Biochemist: The target is superoxide reductase from Halanaerobiales, possibly just one domain of it: MGYYDLKKLENTGEDKTALEKKHVPYIQCPDEVKKGEYFEVKVTFGKEITHPMGKDHYIQYFDLYANYASLARVEFTPDMKAEATLNVKLEESCDLNVYAFCNLHGHWEGRKEIKVVE

The starting design is a 92-residue minibinder: GEGEEVEIESINIRRQVRTEELPGLIFDLDINLIRVNGGAWTAYILVLAKDRAKKKPHALSVAVEVENRREAIEAALRFLRENLEEFREKLR

Here is the predicted structure of the unmutated complex.
């Protein structure tokens, strides 16, 4: 086997399937935070339906970004619930982006705007 | 099911690259090679473009069958190059 097939990740602009509901990272945090003060960011997979976690099928990790700045990478094991809560601080308004990998269903992206005030 | 579990082999490869075509961008390649029950390797490739001007990063992903780590990295670089115009437009 030596051929190459190209497939792009489909965005979630359409009605969500059960697959999308379990994989799209759901980002929970305040809409506004004070510059330089810690706040909580909770990430769940997903919003209404929790992704199962087992040795043969699980969310392996996610990366959290503030615009282009890496804030954290959370590595999961199959014994964890598909969620994490982090305490971070920001210097300016941005998009928080989560990029996650499921070992059977590939990469998934979630986003949330956050405003930073003085 | 039939007394055999699903076995998943997983290898993660991370690379960071730049291109001459888009010198202001840094590309993170996050590649996961997955093999189910000793079958063919699938490379799940995420290419994340980052710009110091602090715009939202832009990511594209693809899955492709490969034979080994080298082919997975080559596929990721090819995917990046095939999509340079989209990265240029989204991060302008």
């Amino acid at each position: 086997m030596g051929y190459y097939d190209l497939k792009k990740l489909e965005n979630t602009g359409e009605d969500k399937t059960a697959l999308e509901k379990k994989h799209v990272p759901y980002i929970q945090c305040p809409d506004e935070v004070k510059k330089g003060e810690y706040f909580e960011v909770k990430v769940t997979f997903g919003k209404e339906i929790t992704h199962p976690m087992g040795k043969d099928h699980y969310i392996q990790y996610f990366d959290l970004y503030a615009n282009y700045a890496s804030l954290a990478r959370v590595e999961f094991t199959p014994d964890m619930k598909a969620e994490a809560t982090l305490n971070v601080k920001l210097e300016e308004s941005c998009d928080l982006n989560v990029y996650a990998f499921c070992n059977l269903h590939g990469h998934w992206e979630g986003r949330k705007e956050i405003k930073v005030v003085e | 099911g039939e007394g055999e579990e699903v076995e998943i082999e997983s290898i993660n490869i991370r690379r960071q690259v730049r291109t001459e075509e888009l010198p202001g961008l840094i590309f993170d390649l996050d590649i996961n090679l997955i093999r189910v029950n000793g079958g063919a390797w699938t490379a799940y490739i995420l290419v994340l473009a980052k710009d110091r001007a602090k715009k939202k990063p832009h990511a594209l992903s693809v899955a492709v069958e490969v034979e080994n780590r080298r082919e997975a990295i080559e596929a990721a670089l090819r995917f990046l190059r095939e999509n340079l115009e989209e990265f240029r437009e989204k991060l302008r």

How does it sit?

Structural biologist: Every structure and outcome here is a computed prediction, untested by experiment. The binder lays four strands across a surface rich in aromatic rings, including the target's Tyr61, Tyr65, Tyr99 and Phe101. An early binder loop reaches the target's Asp56, while the fourth strand and a helix meet the target's N-terminal segment.

Biochemist: With that as the parent sequence, does the binder attach better after p.Arg14Lys + p.Ile45Thr + p.Asp51Phe + p.Lys55Arg?

Structural biologist: No, it is predicted to attach less well. The binder's Arg14 forms a salt bridge with target Asp63 and rests against target Arg73. Lysine loses both contacts but stays near Arg73's positive charge. That may outweigh the new packing of binder Phe51 and Arg55 against target Tyr68.

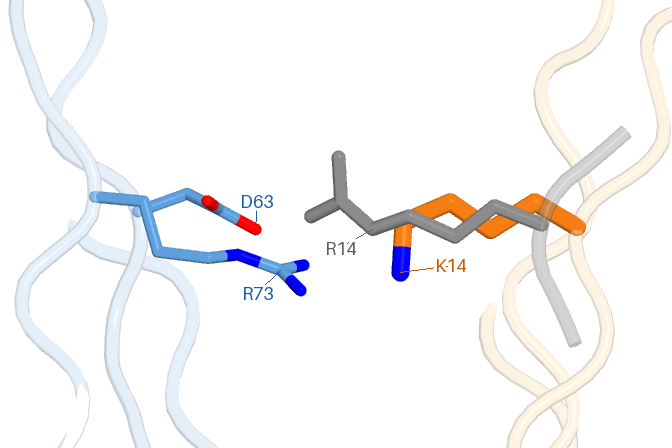
The p.Arg14Lys replacement, with the old side chain gray, the new one orange, and target Asp63 and Arg73 blue. Each close-up shows one of several predicted models, with close polar atoms joined by dashes; the text goes by what most predictions agree on, which may be fewer bonds.

Biochemist: Is p.Lys56Ile + p.Leu60Phe + p.Glu65Arg + p.Phe79Tyr worse at binding than the parent sequence?

Structural biologist: Yes, it is predicted to be worse. Arginine gives up binder Glu65's contacts with target Met1 and Tyr3, including a hydrogen bond, and tyrosine loses Phe79's packing against target Leu6. Removing binder Lys56's charge from beside target Arg111 apparently cannot compensate.

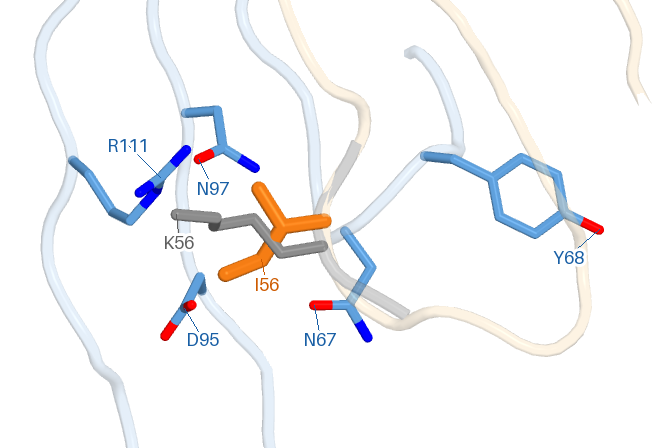
The p.Lys56Ile replacement near target Asp95 and Arg111.

Biochemist: What does p.Leu46Phe + p.Glu71Gln do to binding?

Structural biologist: Nothing appreciable, as modelled. Phenylalanine lies against target Tyr99 and His107 as leucine does, and binder position 71 stays clear of the target. Some nearby contacts with target Tyr61 and His107 lapse, and the parent sequence stands.

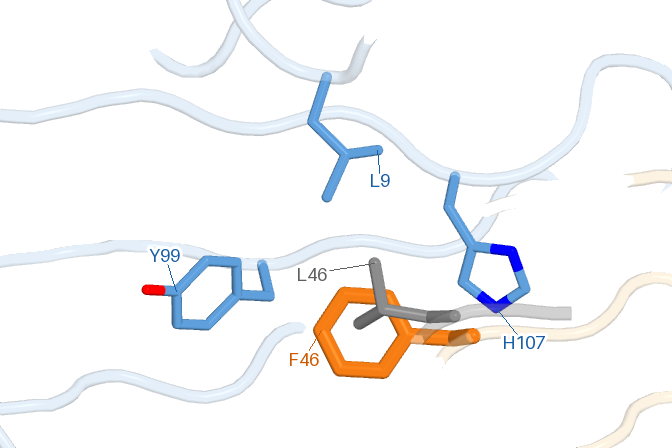
The p.Leu46Phe replacement with target Leu9, Tyr99 and His107.

Biochemist: Does p.Ser10Asn + p.Glu82Gln make it attach better?

Structural biologist: No, predicted attachment is weaker. Binder Asn10 keeps serine's hydrogen bond to target Gln60, and Gln82 adds one to target Tyr3. Binder Asn32 loses its bond to target His107, but the contacts offer no clear explanation.

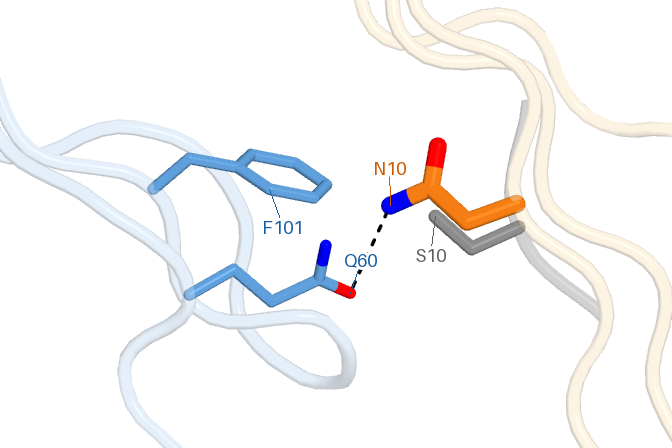
The p.Ser10Asn replacement with target Gln60 and Phe101.

Biochemist: Is p.Lys54Arg + p.Phe79His worse than the parent sequence?

Structural biologist: Yes, its computed binding is worse. Binder position 54 loses a backbone hydrogen bond to target Asn67. Histidine, smaller and more polar than phenylalanine, lets go of target Leu6, and binder Ala59 comes away from target Tyr99.

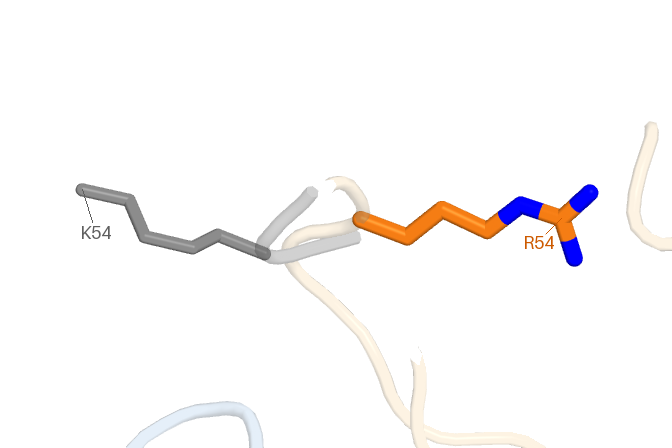
The p.Lys54Arg replacement, with the old binder laid onto the new pose and no target residue near enough to draw.

Biochemist: A verdict on the effect of p.Glu5Ser + p.Phe79Lys?

Structural biologist: Decline, by prediction. Serine cannot keep binder Glu5's salt bridge to target Lys55, lysine abandons the hydrophobic contact with target Leu6, and the binder shifts position. These rounds suggest Phe79 is useful in this parent sequence, though none changes it alone.

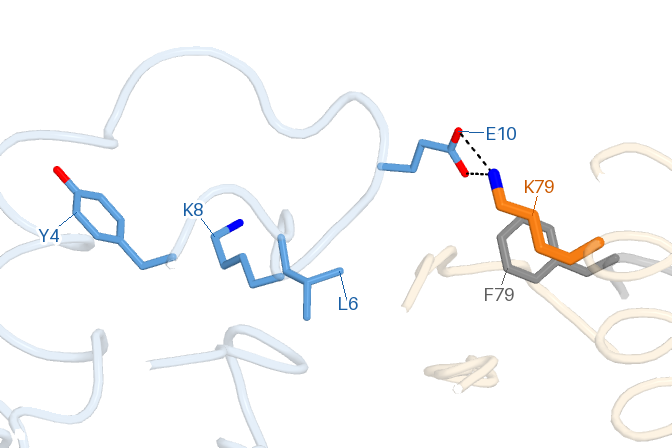
The p.Phe79Lys replacement with target Tyr4, Leu6, Lys8 and Glu10.

Biochemist: Does it attach better after p.Val6Leu + p.Asn12Ala + p.Lys50Leu + p.Pro57Ser?

Structural biologist: Yes, it is predicted to attach better, and this becomes the parent sequence. Where binder Lys50 meets only target Tyr68, leucine spans Tyr65 and Tyr68, a good match of hydrocarbon to aromatic rings. Binder Pro57 merely rests against target Asn67, whereas serine hydrogen-bonds to that residue's backbone and to target Tyr99.

Binder Leu6 keeps valine's contact with target Asp56, and Ala12 sheds marginal contacts. Hydrogen bonds to target Gln60 and His107 disappear elsewhere. Positions 50 and 57 look the likeliest contributors, but the four replacements cannot be separated.

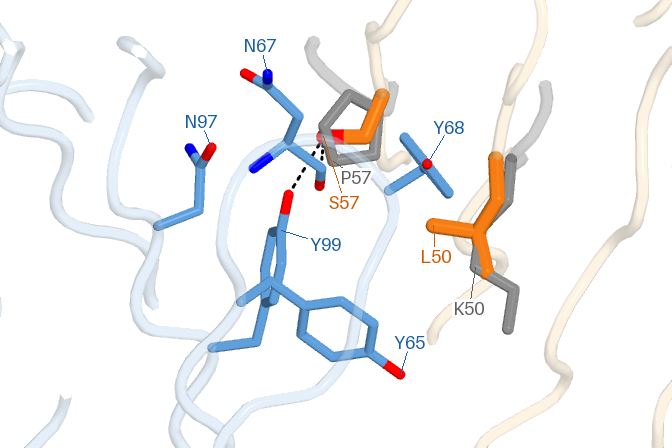
The p.Pro57Ser + p.Lys50Leu replacements with target Tyr65, Asn67, Tyr68 and Tyr99.

Biochemist: Is p.Leu6Arg + p.Asp30Tyr + p.Lys55Leu + p.Arg78Phe worse than this new parent sequence?

Structural biologist: Yes, modelled binding is worse. Binder Asp30 hydrogen-bonds to target Tyr61 and pairs with target Arg73; tyrosine trades both for a hydrogen bond to target Tyr65. Leucine also removes binder Lys55's salt bridge to target Glu92. Losing those charge pairs plausibly contributes.

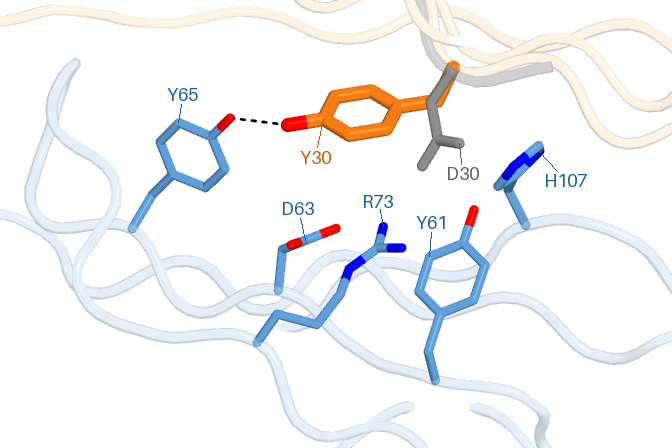
The p.Asp30Tyr replacement with target Tyr61, Tyr65 and Arg73.

Biochemist: The consequence of p.Tyr44Phe + p.Val62Thr?

Structural biologist: None to speak of is predicted, so neither is kept. Phenylalanine covers target Phe101 and Gly106 as tyrosine does, suggesting that the hydroxyl is dispensable. Binder position 62 only grazes the target's N-terminal segment either way.

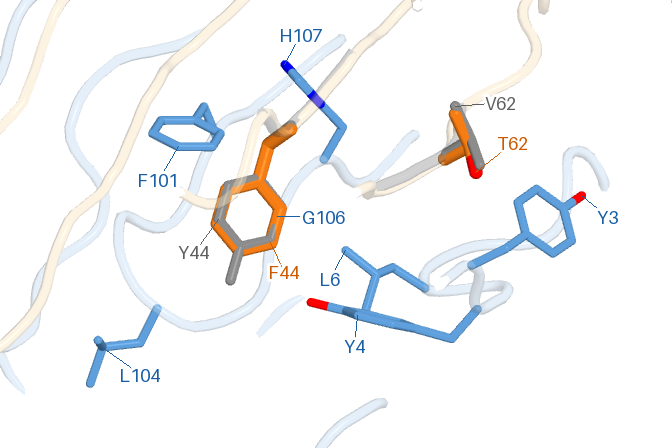
The p.Tyr44Phe + p.Val62Thr replacements with target Tyr4, Phe101 and Gly106.

Biochemist: Does p.Leu46Ile + p.Ala75Glu improve attachment?

Structural biologist: No, it is expected to attach less well. Isoleucine retains target Tyr99 and His107 but loses leucine's contact with target Leu9, perhaps because it branches closer to the backbone. Binder position 75 has no lasting target contact, though glutamate could affect the binder's own helix.

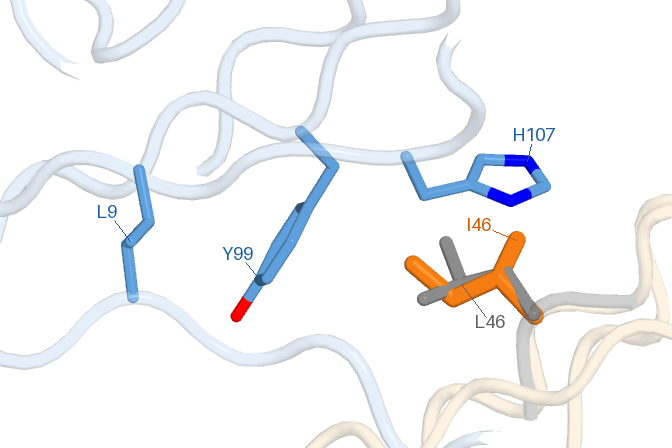
The p.Leu46Ile replacement with target Leu9, Tyr99 and His107.

Biochemist: Is p.Glu4Asp + p.Glu5Lys + p.Leu50Ile + p.Ala59Ser a poorer binder than the parent sequence?

Structural biologist: Yes, according to the prediction. Binder Ile50 still meets target Tyr65 and Tyr68, while Lys5 loses only faint contacts. Serine exchanges binder Ala59's packing against target Tyr99 for a hydrogen bond to target Glu109. That may be a poor trade, since polar groups must give up water to pair.

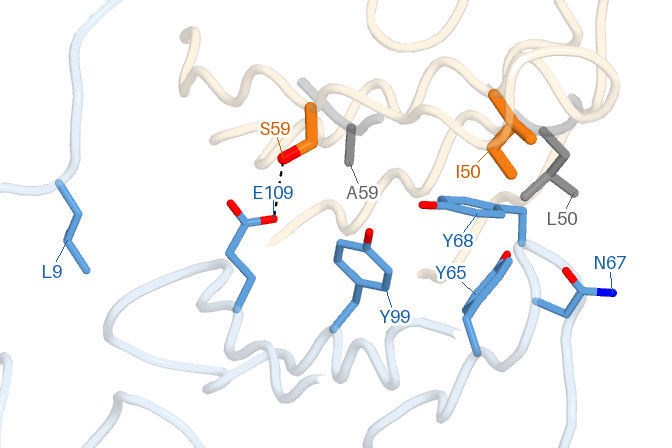
The p.Leu50Ile + p.Ala59Ser replacements with target Tyr65, Tyr68, Tyr99 and Glu109.

Biochemist: A verdict on p.Ser10His + p.Asn32Trp + p.Leu48Ile + p.Leu60Ile?

Structural biologist: Decline, and the predicted drop is large. Binder Trp32 keeps asparagine's contacts with target Tyr61 and Phe101, Ile48 keeps leucine's with target Tyr65 and Tyr99, and positions 10 and 60 remain peripheral. Tryptophan now leans on Tyr61 while binder Asp30 stops doing so. Crowding is possible, but the contacts hardly explain so large a loss.

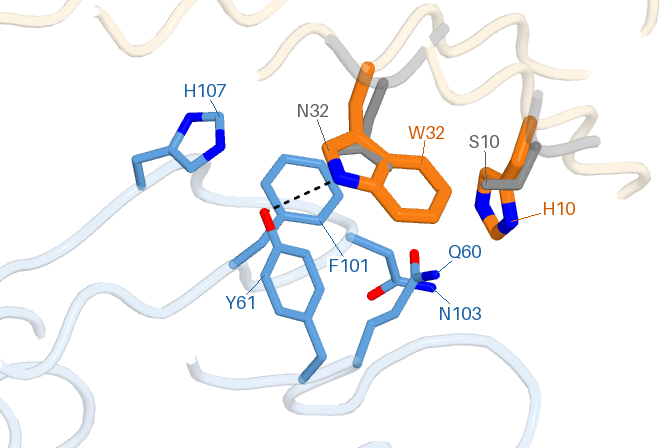
The p.Asn32Trp + p.Ser10His replacements with target Gln60, Tyr61 and Phe101.

Biochemist: Does it attach better with p.Asp30Glu + p.Glu82Leu?

Structural biologist: No, about as before in the model, so the parent sequence stays. The longer glutamate loses aspartate's contacts with target Tyr61 yet preserves the salt bridge to target Arg73, hinting that charge matters more than exact length. Binder Leu82 just brushes target Tyr4.

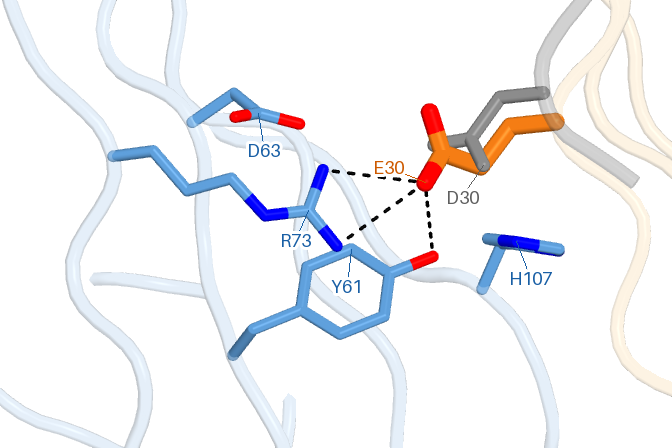
The p.Asp30Glu replacement with target Tyr61, Asp63 and Arg73.

Biochemist: Is p.Asp28Asn + p.Asp51Ser worse than the parent sequence?

Structural biologist: No, it is predicted to bind better, and both replacements carry forward. Binder Asn28 hydrogen-bonds to target Tyr65 just as aspartate does, and position 51 still only skims target Tyr68, so the contacts don't explain the gain. Each replacement removes a charge with no salt-bridge partner on the target, which might lower the cost of shedding water.

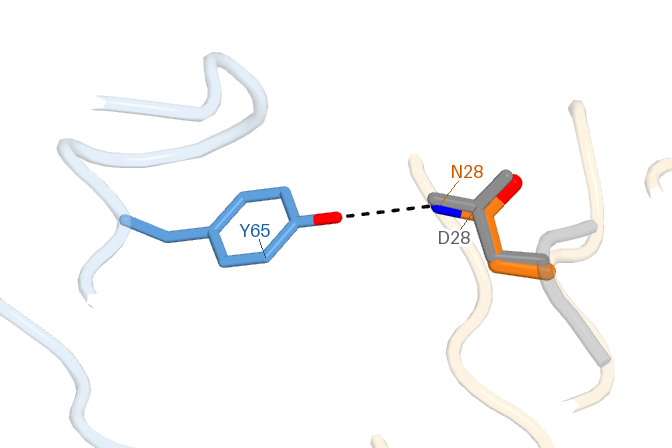
The p.Asp28Asn replacement beside target Tyr65.

Biochemist: The effect of p.Tyr44Trp + p.Leu48Trp?

Structural biologist: Decline, a steep one as computed. Binder Trp44 adds target Tyr4, Leu104 and His105 to tyrosine's partners, and Trp48 still meets target Tyr65 and Tyr99. However, binder Asn28 and Asp30 lose their hydrogen bonds to target Tyr65 and Tyr61. Despite gains elsewhere, the bulky rings may spoil the neighbouring strand's fit.

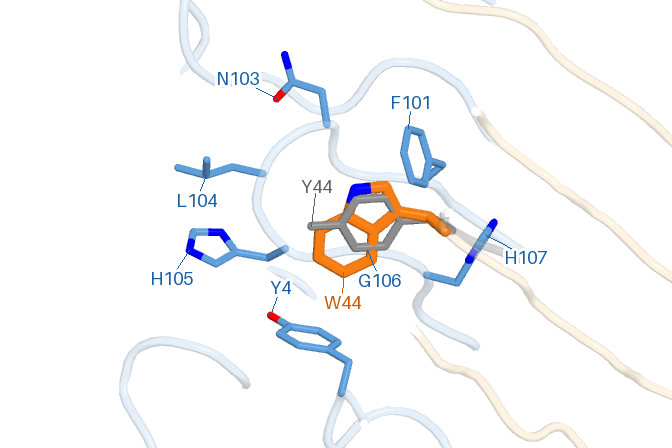
The p.Tyr44Trp replacement with target Tyr4, Phe101, Leu104 and His105.

Biochemist: Does p.Asn32Trp + p.Leu46Gln help it attach?

Structural biologist: No, predicted attachment is far weaker. Polar glutamine keeps target His107 but loses leucine's packing against target Tyr99. Binder Trp32 again presses on target Tyr61 as Asp30's packing there disappears, and binder Asn28 loses its hydrogen bond. Both rounds with Trp32 fare very poorly, although neither isolates it.

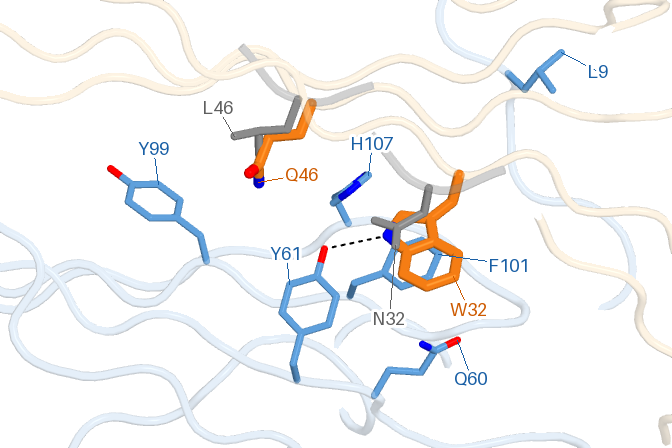
The p.Asn32Trp + p.Leu46Gln replacements with target Tyr61, Tyr99, Phe101 and His107.

Biochemist: Is p.Leu6Met + p.Asp30Pro + p.Lys55Arg + p.Leu60Tyr worse than the parent sequence?

Structural biologist: Yes, it is modelled as worse. Proline loses binder Asp30's hydrogen bond and packing with target Tyr61 and, lacking a backbone NH, generally suits strands poorly. Binder Met6 gains target Leu104 but loses a backbone hydrogen bond to target Asp56. Binder Arg55 stays paired with target Glu92 while leaving Tyr68.

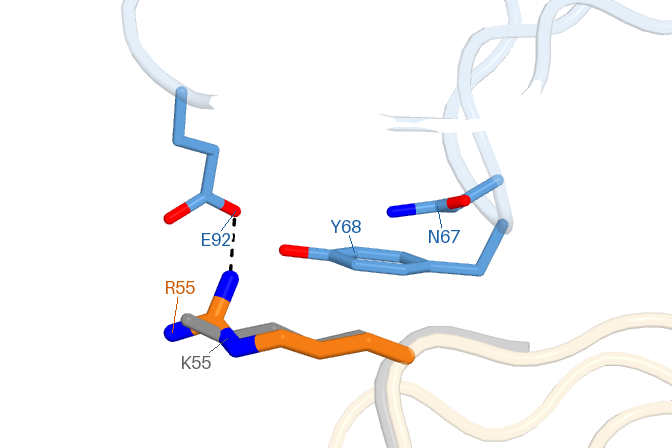
The p.Lys55Arg replacement with target Asn67, Tyr68 and Glu92.

Biochemist: A verdict on p.Asp30Leu + p.Ile45Thr + p.Lys55Asp + p.Glu65Lys?

Structural biologist: Decline, predicted to be severe. The binder cannot be placed reliably, so its new contacts are unknown. On chemistry alone, leucine cannot supply an aspartate's hydrogen bond to target Tyr61, and binder Asp55 puts a negative charge where lysine pairs with target Glu92.

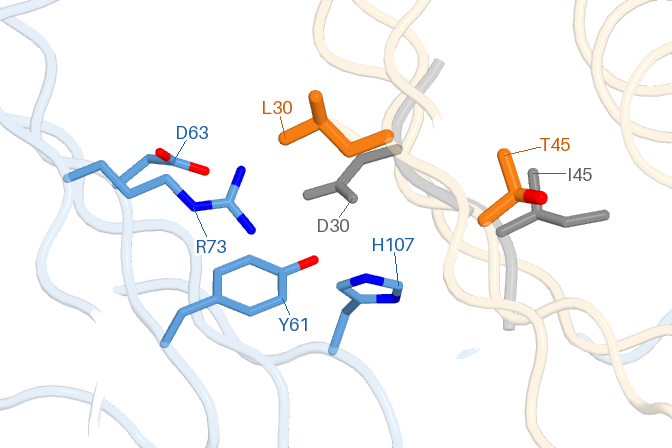
The p.Asp30Leu + p.Ile45Thr replacements with target Tyr61, Asp63, Arg73 and His107.

Biochemist: Does it attach better after p.Leu46Met + p.Ala63Val + p.Val64Phe + p.Asn83Arg?

Structural biologist: No, expected binding is about as before, and the parent sequence stays. Flexible, hydrophobic methionine preserves leucine's contacts with target Tyr99 and His107. Target Tyr4 gains a backbone-to-backbone hydrogen bond with binder Val63 and packing from Phe64, perhaps offset by losses at target Asp56, Tyr68 and Asn103.

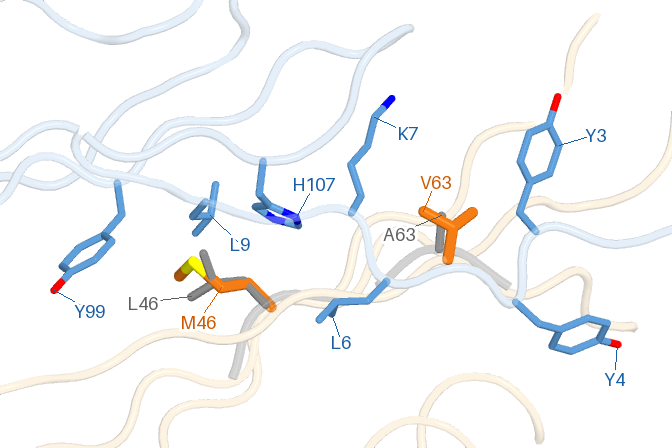
The p.Ala63Val + p.Leu46Met replacements with target Tyr4, Tyr99 and His107.

Biochemist: Which design is best overall?

Structural biologist: The one carrying p.Val6Leu + p.Asn12Ala + p.Asp28Asn + p.Lys50Leu + p.Asp51Ser + p.Pro57Ser. It is predicted to bind far better than the start, with a confidently modelled interface. Its sequence is: GEGEELEIESIAIRRQVRTEELPGLIFNLDINLIRVNGGAWTAYILVLALSRAKKKSHALSVAVEVENRREAIEAALRFLRENLEEFREKLR

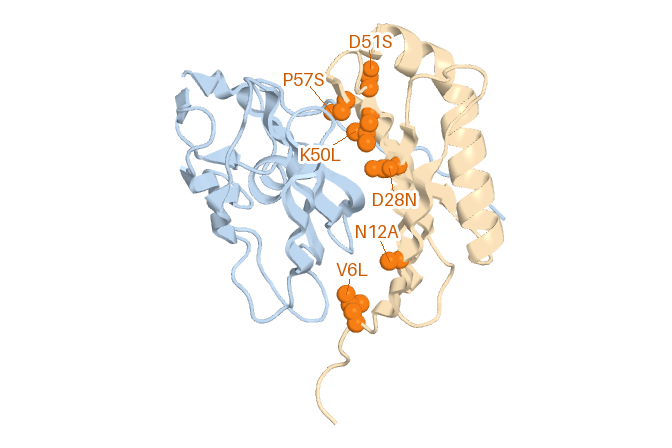
The whole final complex, with the target pale blue, the binder pale orange and side chains that differ from the start as orange spheres.

Biochemist: So what does this target want from a binder?

Structural biologist: The predictions favor a hydrophobic third strand laid over the target's rings. That means tyrosine or phenylalanine at binder position 44 against target Phe101, and leucines at 46, 48 and 50 across target His107, Tyr99, Tyr65 and Tyr68. Position 46 also appears to accept phenylalanine or methionine, and the small binder Ala59 adds packing against Tyr99.

Around that strip they favor polar groups with partners: binder Asn28 with target Tyr65, Asn32 with target Tyr61, Ser57 with target Asn67 and Tyr99, and Lys55 with target Glu92. Binder position 30, near target Tyr61 and Arg73, does best with an acid, whereas 28 and 51, changed together, do better uncharged.

Because replacements come in groups, the warnings are inferences. The predictions argue against tryptophan at binder position 32 or at 44 and 48 together, glutamine or isoleucine at 46, and removing the charge at 30 or 55. They favor moderately sized side chains that cover the target's rings while leaving the neighbouring polar contacts in place.